Engineer: The target is an MPN domain-containing protein from Cyanobacteriota: MQVKSEHLEIIRAHAQECYPQECCGVLLGTIEEDERVLVEVVRTENGWNEEMAERLEEMGMRGKTKLERYTIAPQTLLTLQKDARSRHLQIVGFYHSHPDYPAVPSECDRLLAWQDYHYIIVSVIEGRATVINDWVLDRDRQFQPSPLENILNTDTHK

The starting nanobody, numbered sequentially along its chain, is: QWQLVESGGGLVQAGGSLRLSCTASGFTDIILLVGWYRQTAGNEREWVAFILRSGGTLYADSVKGRFTISRDNAKNTVYLQMNSLKPEDTAVYYCAALTQSRDGNRLRYNVYWGQGTPVTVSS

In silico complex, binder last:
């Protein structure tokens, strides 16, 4: 995915702000010649969902899916999709942080992931954002690394 | 009124196959997850497999490689393809759904269970 340094800084700042909790958000952009171009980072709230945790406990599913941790509600996604379309943008991916863990997808990340989206993971070690990686599902729903092509923003003003 | 209905159970010889179906009807909620469970007499209900709205699937170790969960959204139906069946797979099979609904400004989550479909695997 093609990104700017300012996009990565928004993600790093959000991840550090939420530490030691996980953060999440939505990536809005365009698709140009089969390449995703990031245009806007939308921060979303992430939190523990006690009601969902109780329902998952009823089903014997507690801890299997992470649905109770950082689920973006389907209605929120629909609202973002409609807003993006009106601006000639689309959802190109999502991001979340790994407090004190590598920027590598977990099995739960794979289970929750949607085909055809990019997943940016930022590792936050002792409150400091470190590695940022981009991941995509292959046709077998296994995560593969995707290059983050940093488009240098040369428009620096003093 | 919503309803989950299982079908496809029956009698099959060991080594055989069955396909179970779970059809959802009357739902206004968004279905987040559908799971298959099984229960033998005198025992607690055992989780078998689930499929998430994303398409992600997970299986219990006892069925991994033999059972496949899949979904047909056009028919509002989730399938459990059961291959290489063993006598120990004999049980009543249930589907269950985790759903999301909206109550004013608040999201609500509900669990719904089907009535079950019996499966017998003879040796």
């Amino acid at each position: 995915m093609q990104v700017k340094s300012e996009h990565l800084e928004i993600i790093r700042a959000h991840a550090q702000e939420c530490y030691p909790q996980e953060c999440c958000g939505v990536l809005l952009g365009t698709i140009e010649e089969d390449e995703r171009v990031l245009v806007e980072v939308v921060r979303t709230e992430n939190g523990w969902n006690e009601e969902m945790a109780e329902r998952l406990e009823e089903m014997g599913m507690r801890g299997k899916t992470k649905l109770e941790r950082y689920t973006i509600a389907p209605q929120t996604l629909l609202t973002l999709q409609k807003d993006a379309r009106s601006r000639h943008l689309q959802i190109v991916g999502f991001y979340h942080s790994h407090p004190d863990y590598p920027a590598v997808p977990s099995e739960c990340d794979r289970l929750l992931a949607w085909q055809d989206y990019h997943y940016i993971i930022v590792s936050v070690i002792e409150g400091r954002a470190t590695v940022i990686n981009d991941w995509v599902l292959d046709r077998d729903r296994q995560f593969q690394p995707s290059p983050l092509e940093n488009i240098l923003n040369t428009d620096t003003h003093k | 009124q919503w309803q989950l209905v299982e079908s496809g159970g029956g009698l099959v010889q060991a080594g055989g196959s069955l396909r179970l179906s779970c059809t959802a009807s009357g739902f206004t909620d968004i279905i987040l997850l559908v799971g298959w469970y099984r229960q033998t007499a005198g025992n607690e209900r055992e989780w078998v497999a689930f499929i998430l709205r994303s398409g992600g699937t997970l299986y219990a170790d006892s069925v991994k490689g033999r059972f496949t969960i899949s979904r047909d959204n056009a028919k509002n139906t989730v399938y459990l393809q059961m291959n290489s069946l063993k006598p120990e797979d004999t049980a009543v099979y249930y589907c269950a759904a985790l759903t999301q609904s909206r109550d004013g400004n608040r999201l609500r989550y509900n669990v719904y269970w089907g009535q079950g479909t019996p499966v017998t695997v003879s040796s």

Analyst: All structures, and all judgments of whether binding strengthens, weakens or holds, are computed rather than measured.

Engineer: What do Arg53Ser and Leu58Asp in the nanobody's CDR2 do in the first trial?

Analyst: Predicted stability is essentially unchanged, so the starting design stays. Serine packs against target Trp114 as arginine did, suggesting that this contact needs no positive charge. Binder position 58 remains peripheral.

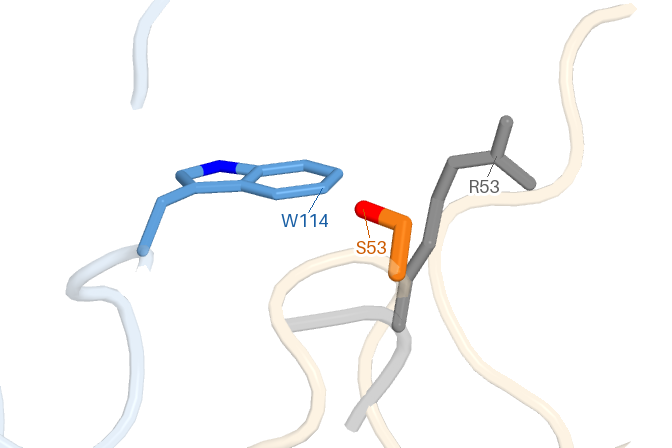
Arg53Ser beside target Trp114, with the old side chain gray, the new one orange and target residues blue. Each close-up shows one of several predicted models, with close polar atoms joined by dashes; the text goes by what most predictions agree on, which may be fewer bonds.

Engineer: What about Ile30Leu and Leu33Phe in CDR1?

Analyst: They are predicted to destabilize the complex and are dropped. The larger phenylalanine reaches target Leu56 and Met61 as well as Met59. However, binder residue 30 stops grazing target Pro74 and Gln75, and binder Tyr109 loses its hydrogen bond to target Asn49.

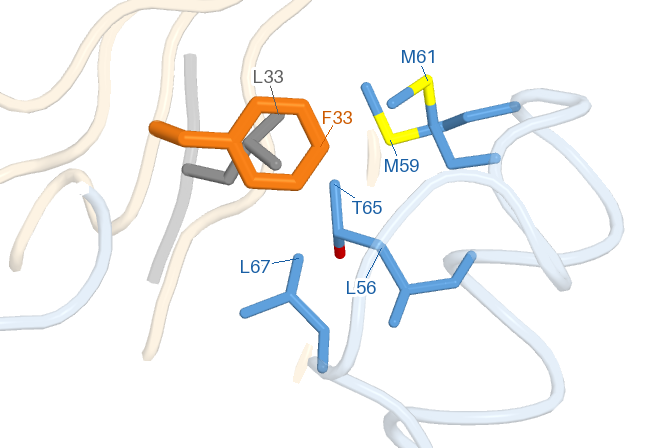
Leu33Phe among target Leu56, Met59, Met61, Thr65 and Leu67.

Engineer: And Gly55Ala with Gly56Tyr in CDR2?

Analyst: The pair is predicted to destabilize the complex greatly, leaving no reliable binding pose. The glycines lay near target Arg141, barely in contact. The loop may need their small size or backbone freedom.

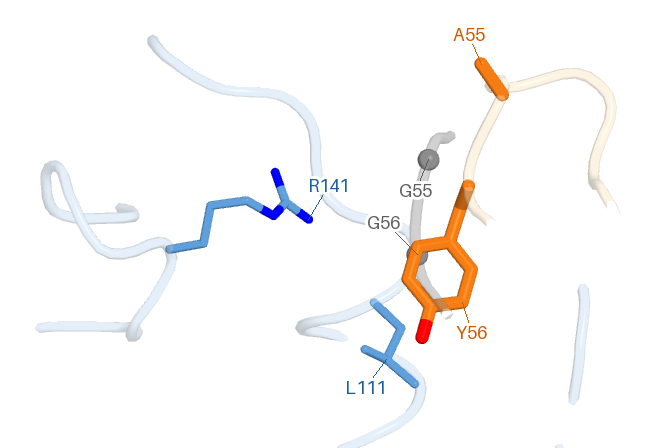
Gly55Ala and Gly56Tyr near target Leu111 and Arg141.

Engineer: How do Ala96Val, Gln100Met and Arg108His in CDR3 fare?

Analyst: Destabilization is predicted, so none is kept. Valine packs against target Met59, but binder Leu33 and Leu98 lose that contact. Methionine preserves glutamine's packing against target Pro74. Histidine, usually uncharged, turns a salt bridge with target Glu51 into a hydrogen bond, a plausible cost.

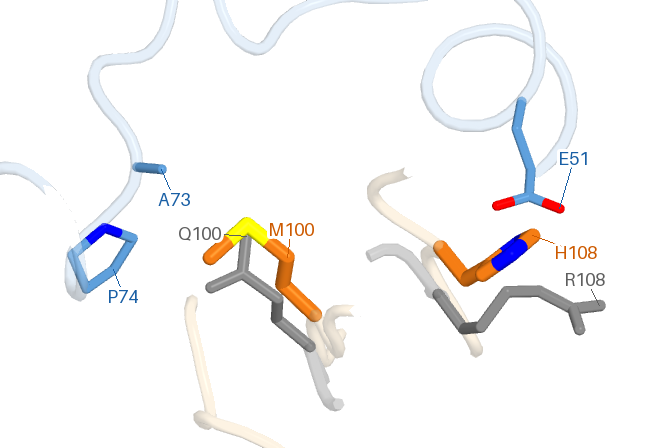
Gln100Met and Arg108His with target Glu51, Ala73 and Pro74.

Engineer: What happens with Ser54Ile and Val111Met?

Analyst: They are predicted to destabilize the complex severely. Binder Ser54 hydrogen-bonded to the backbone of target Leu111, which isoleucine's side chain cannot do, while binder Val111 rested against target Arg55 and Met59. The new pose is too uncertain to interpret.

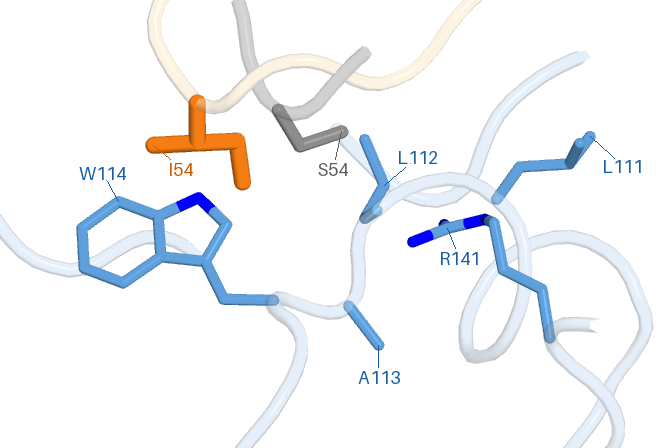
Ser54Ile beside target Leu111, Leu112, Ala113, Trp114 and Arg141.

Engineer: And Arg53Leu in CDR2 with Arg102Leu in CDR3?

Analyst: This pair is predicted to stabilize the complex, giving the best design so far. Like the arginines, Leu53 packs against target Trp114 and Leu102 only brushes target Gln75. Binder Leu32 gains packing against target Pro74, although binder Tyr109 loses its hydrogen bond to target Asn49. Leucine may suit the tryptophan's nonpolar face, but neither mutation is tested alone.

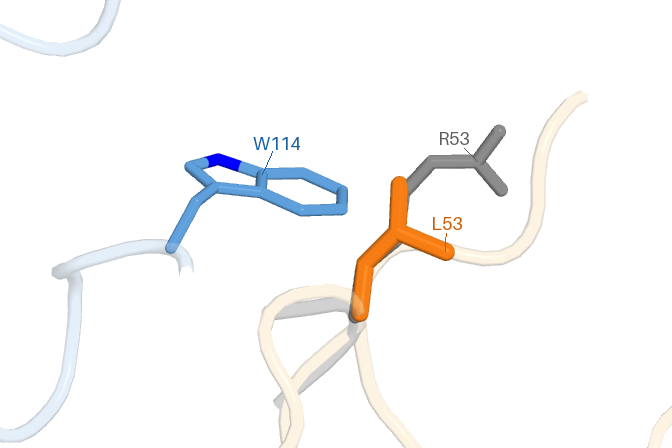
Arg53Leu beside target Trp114.

Engineer: On that design, what do Ser54Val, Thr57Phe and Arg108Lys do?

Analyst: A large destabilization is predicted. Valine packs against target Leu77 and Trp114, but the hydrogen bonds from position 54 to target Leu111 and Arg141 disappear. Binder residue 57 stays marginal. Lysine, though still positive, loses the salt bridge with target Glu51, perhaps because its reach is shorter.

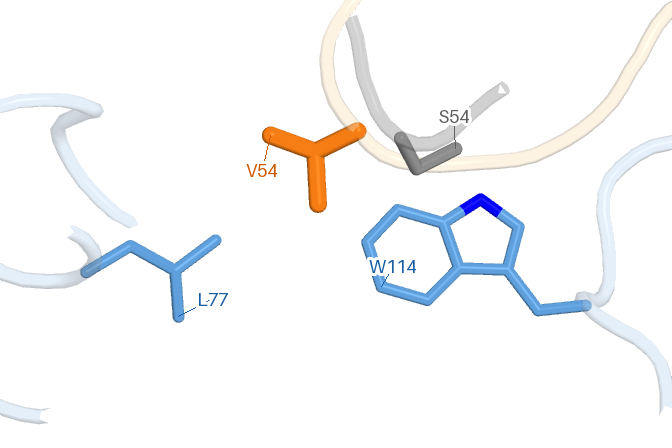
Ser54Val with target Leu77 and Trp114, the old binder laid onto the new pose.

Engineer: What if Ser54Val comes with Leu98Trp and Gln100Val?

Analyst: That combination is predicted to destabilize the complex sharply, and no dependable pose emerges. Binder Leu98 sat against target Arg55, Leu56 and Met59, and binder Gln100 against target Pro74. Tryptophan may crowd that helix, and valine again removes serine's hydroxyl.

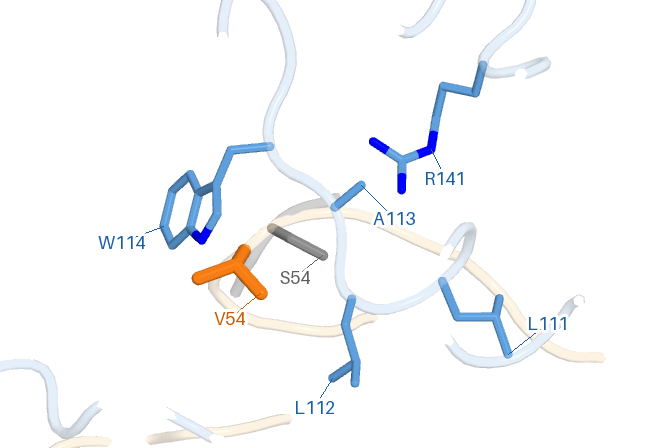
Ser54Val near target Leu111, Trp114 and Arg141, the variant laid onto the earlier design's pose.

Engineer: How about Thr57Ile, Leu58Met and Tyr109Lys?

Analyst: They are predicted to destabilize the complex. Isoleucine remains peripheral, and methionine adds contact with target Thr65. Lysine keeps the backbone hydrogen bond to target Glu51 but trades packing against target Asn49 for Arg55, a like charge. Binder Arg108 also loses its salt bridge, which may contribute.

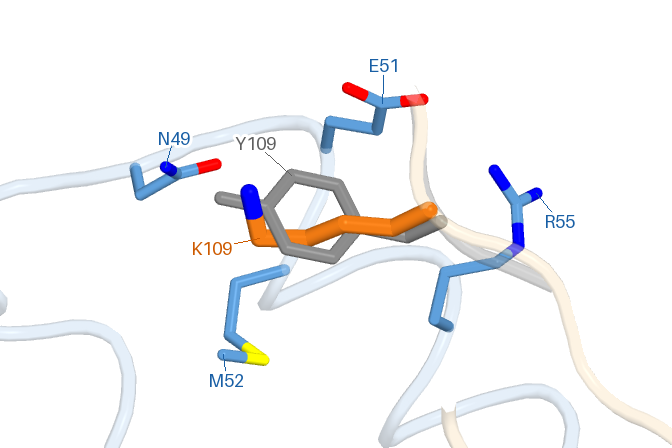
Tyr109Lys among target Asn49, Glu51, Met52 and Arg55.

Engineer: What comes of Leu32Ile, Ala96Trp and Val111Tyr?

Analyst: The complex is predicted to be destabilized. Isoleucine keeps contact with target Pro74, tryptophan reaches target Met59 and Met61, and tyrosine adds a hydrogen bond to target Glu58. Binder Leu98 loses target Met59, as it did in the trial with Ala96Val, so bulk at 96 may displace useful packing.

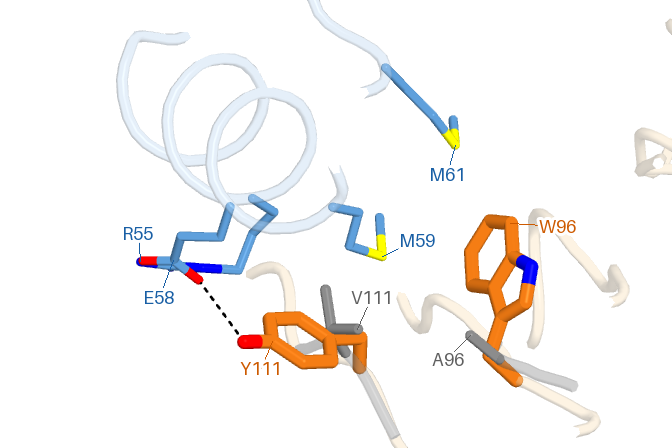
Val111Tyr and Ala96Trp with target Arg55, Glu58, Met59 and Met61.

Engineer: And Phe50Arg, Ser54Lys and Ala96Val?

Analyst: These are predicted to destabilize the complex heavily, with no trustworthy pose, so the design with Leu53 and Leu102 still stands. Binder Phe50 lay against target Met61, and binder Ser54 against target Trp114. Long, charged side chains probably fit those nonpolar surroundings poorly.

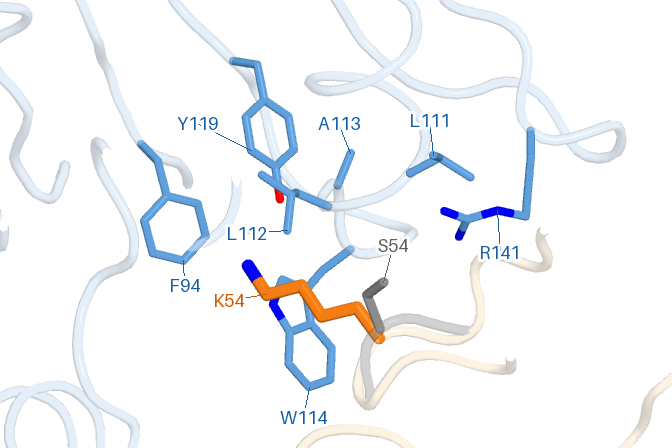
Ser54Lys near target Leu111, Trp114 and Arg141, the variant laid onto the earlier design's pose.

Engineer: What do Leu58Gln and Tyr109Trp do?

Analyst: They are predicted to stabilize the complex, making this the best design so far. Position 58 shifts from target Lys64 and Leu111 to Thr65 and Lys66, where glutamine hydrogen-bonds to the Lys66 backbone, something leucine's side chain cannot do. Tryptophan retains target Glu51 and Met52 but loses Asn49. The new bond may help, though binder Leu33, Phe50 and Gln100 also gain contacts.

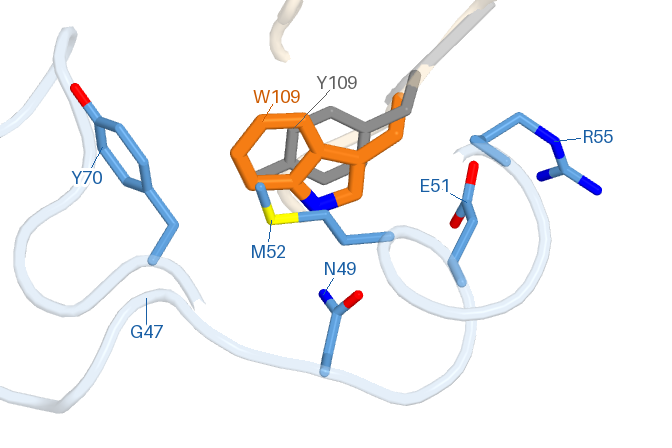
Tyr109Trp among target Asn49, Glu51, Met52 and Arg55.

Engineer: From there, what about Gln58Glu, Trp109Tyr and Asn110Arg?

Analyst: Stabilization is predicted, and all three carry forward. Glutamate keeps glutamine's contacts. The restored tyrosine regains target Asn49 and hydrogen-bonds to the backbone of target Gly47, while binder Leu107 also engages both residues. Position 110 still only skims target Arg55. Better CDR3 anchoring could explain the gain, but the mutations' effects cannot be separated.

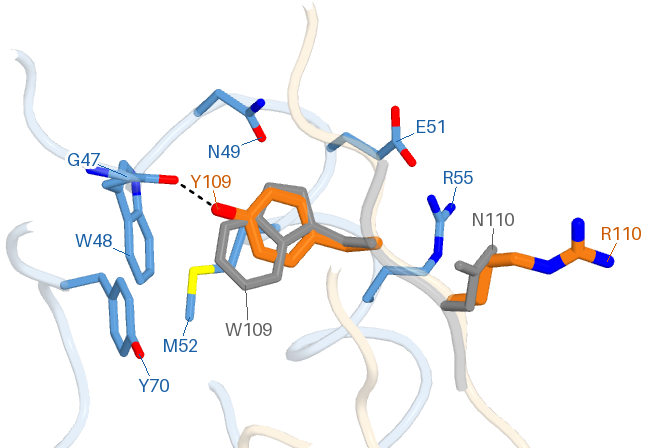
Trp109Tyr and Asn110Arg near target Gly47, Asn49, Glu51, Met52 and Arg55.

Engineer: How do Leu33Ile, Ser54Asn and Asn105Asp fare?

Analyst: They are predicted to destabilize the complex and are dropped. Isoleucine keeps target Met61, and binder position 105 makes no lasting contact either way. Asparagine at 54 hydrogen-bonds to the backbone of target Leu111, Leu112 and Ala113, but the bond to target Arg141 goes, as does binder Leu52's packing against target Leu112. Those losses may outweigh the extra bonds.

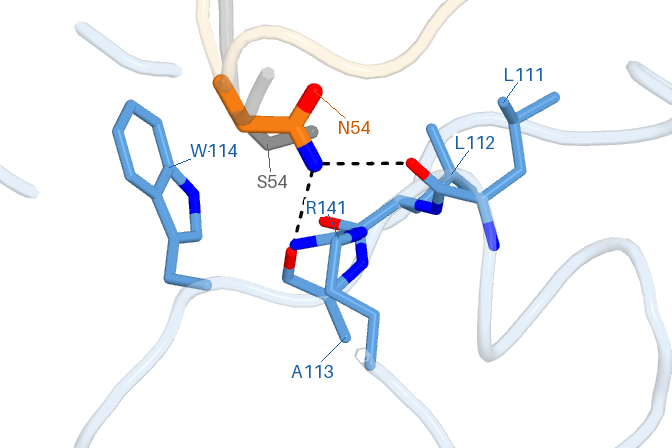
Ser54Asn beside target Leu111, Leu112, Ala113, Trp114 and Arg141.

Engineer: And Leu32Phe, Leu53Trp and Arg106Met?

Analyst: This set is predicted to destabilize the complex greatly. Phenylalanine exchanges target Tyr70 for Met52, tryptophan adds target Leu77 and Leu78, and binder position 106 stays out of steady contact. The contacts do not explain so large a loss.

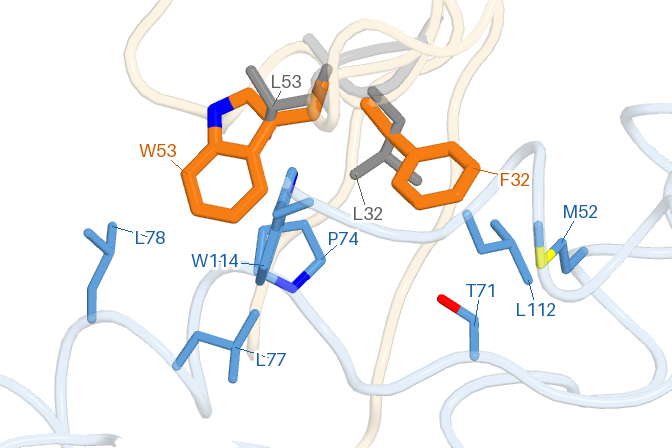
Leu53Trp and Leu32Phe among target Met52, Pro74, Leu77, Leu78 and Trp114.

Engineer: Which design is best overall?

Analyst: The one carrying Arg53Leu, Leu58Glu, Arg102Leu and Asn110Arg, predicted to form a far more stable complex than the starting nanobody: QWQLVESGGGLVQAGGSLRLSCTASGFTDIILLVGWYRQTAGNEREWVAFILLSGGTEYADSVKGRFTISRDNAKNTVYLQMNSLKPEDTAVYYCAALTQSLDGNRLRYRVYWGQGTPVTVSS

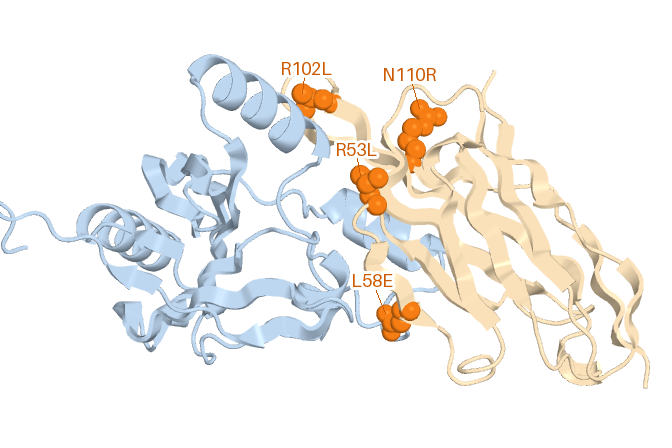
The final complex, with the target pale blue, the binder pale orange and side chains that differ from the start as orange spheres.

Engineer: What does this target want from a binder?

Analyst: The predictions favor nonpolar packing secured by polar anchors, although every trial combines mutations, so individual preferences are inferred. Binder Ile30, Leu32, Leu52 and Leu53 cover target Pro74, Leu111, Leu112 and Trp114. Binder Leu33, Tyr37, Phe50, Leu98 and Val111 cover target Met59 and Met61.

The favored anchors are a small serine at 54 bonding to the target's Leu111 backbone, glutamate or glutamine at 58 bonding to its Lys66 backbone, arginine at 108 pairing with its Glu51, and an aromatic residue at 109 against its Glu51 and Met52.

The predictions argue against replacing binder Ser54, Gly55, Gly56 or Arg108, and against adding bulk at 32, 33, 96, 98 or 111, even where that creates new contacts.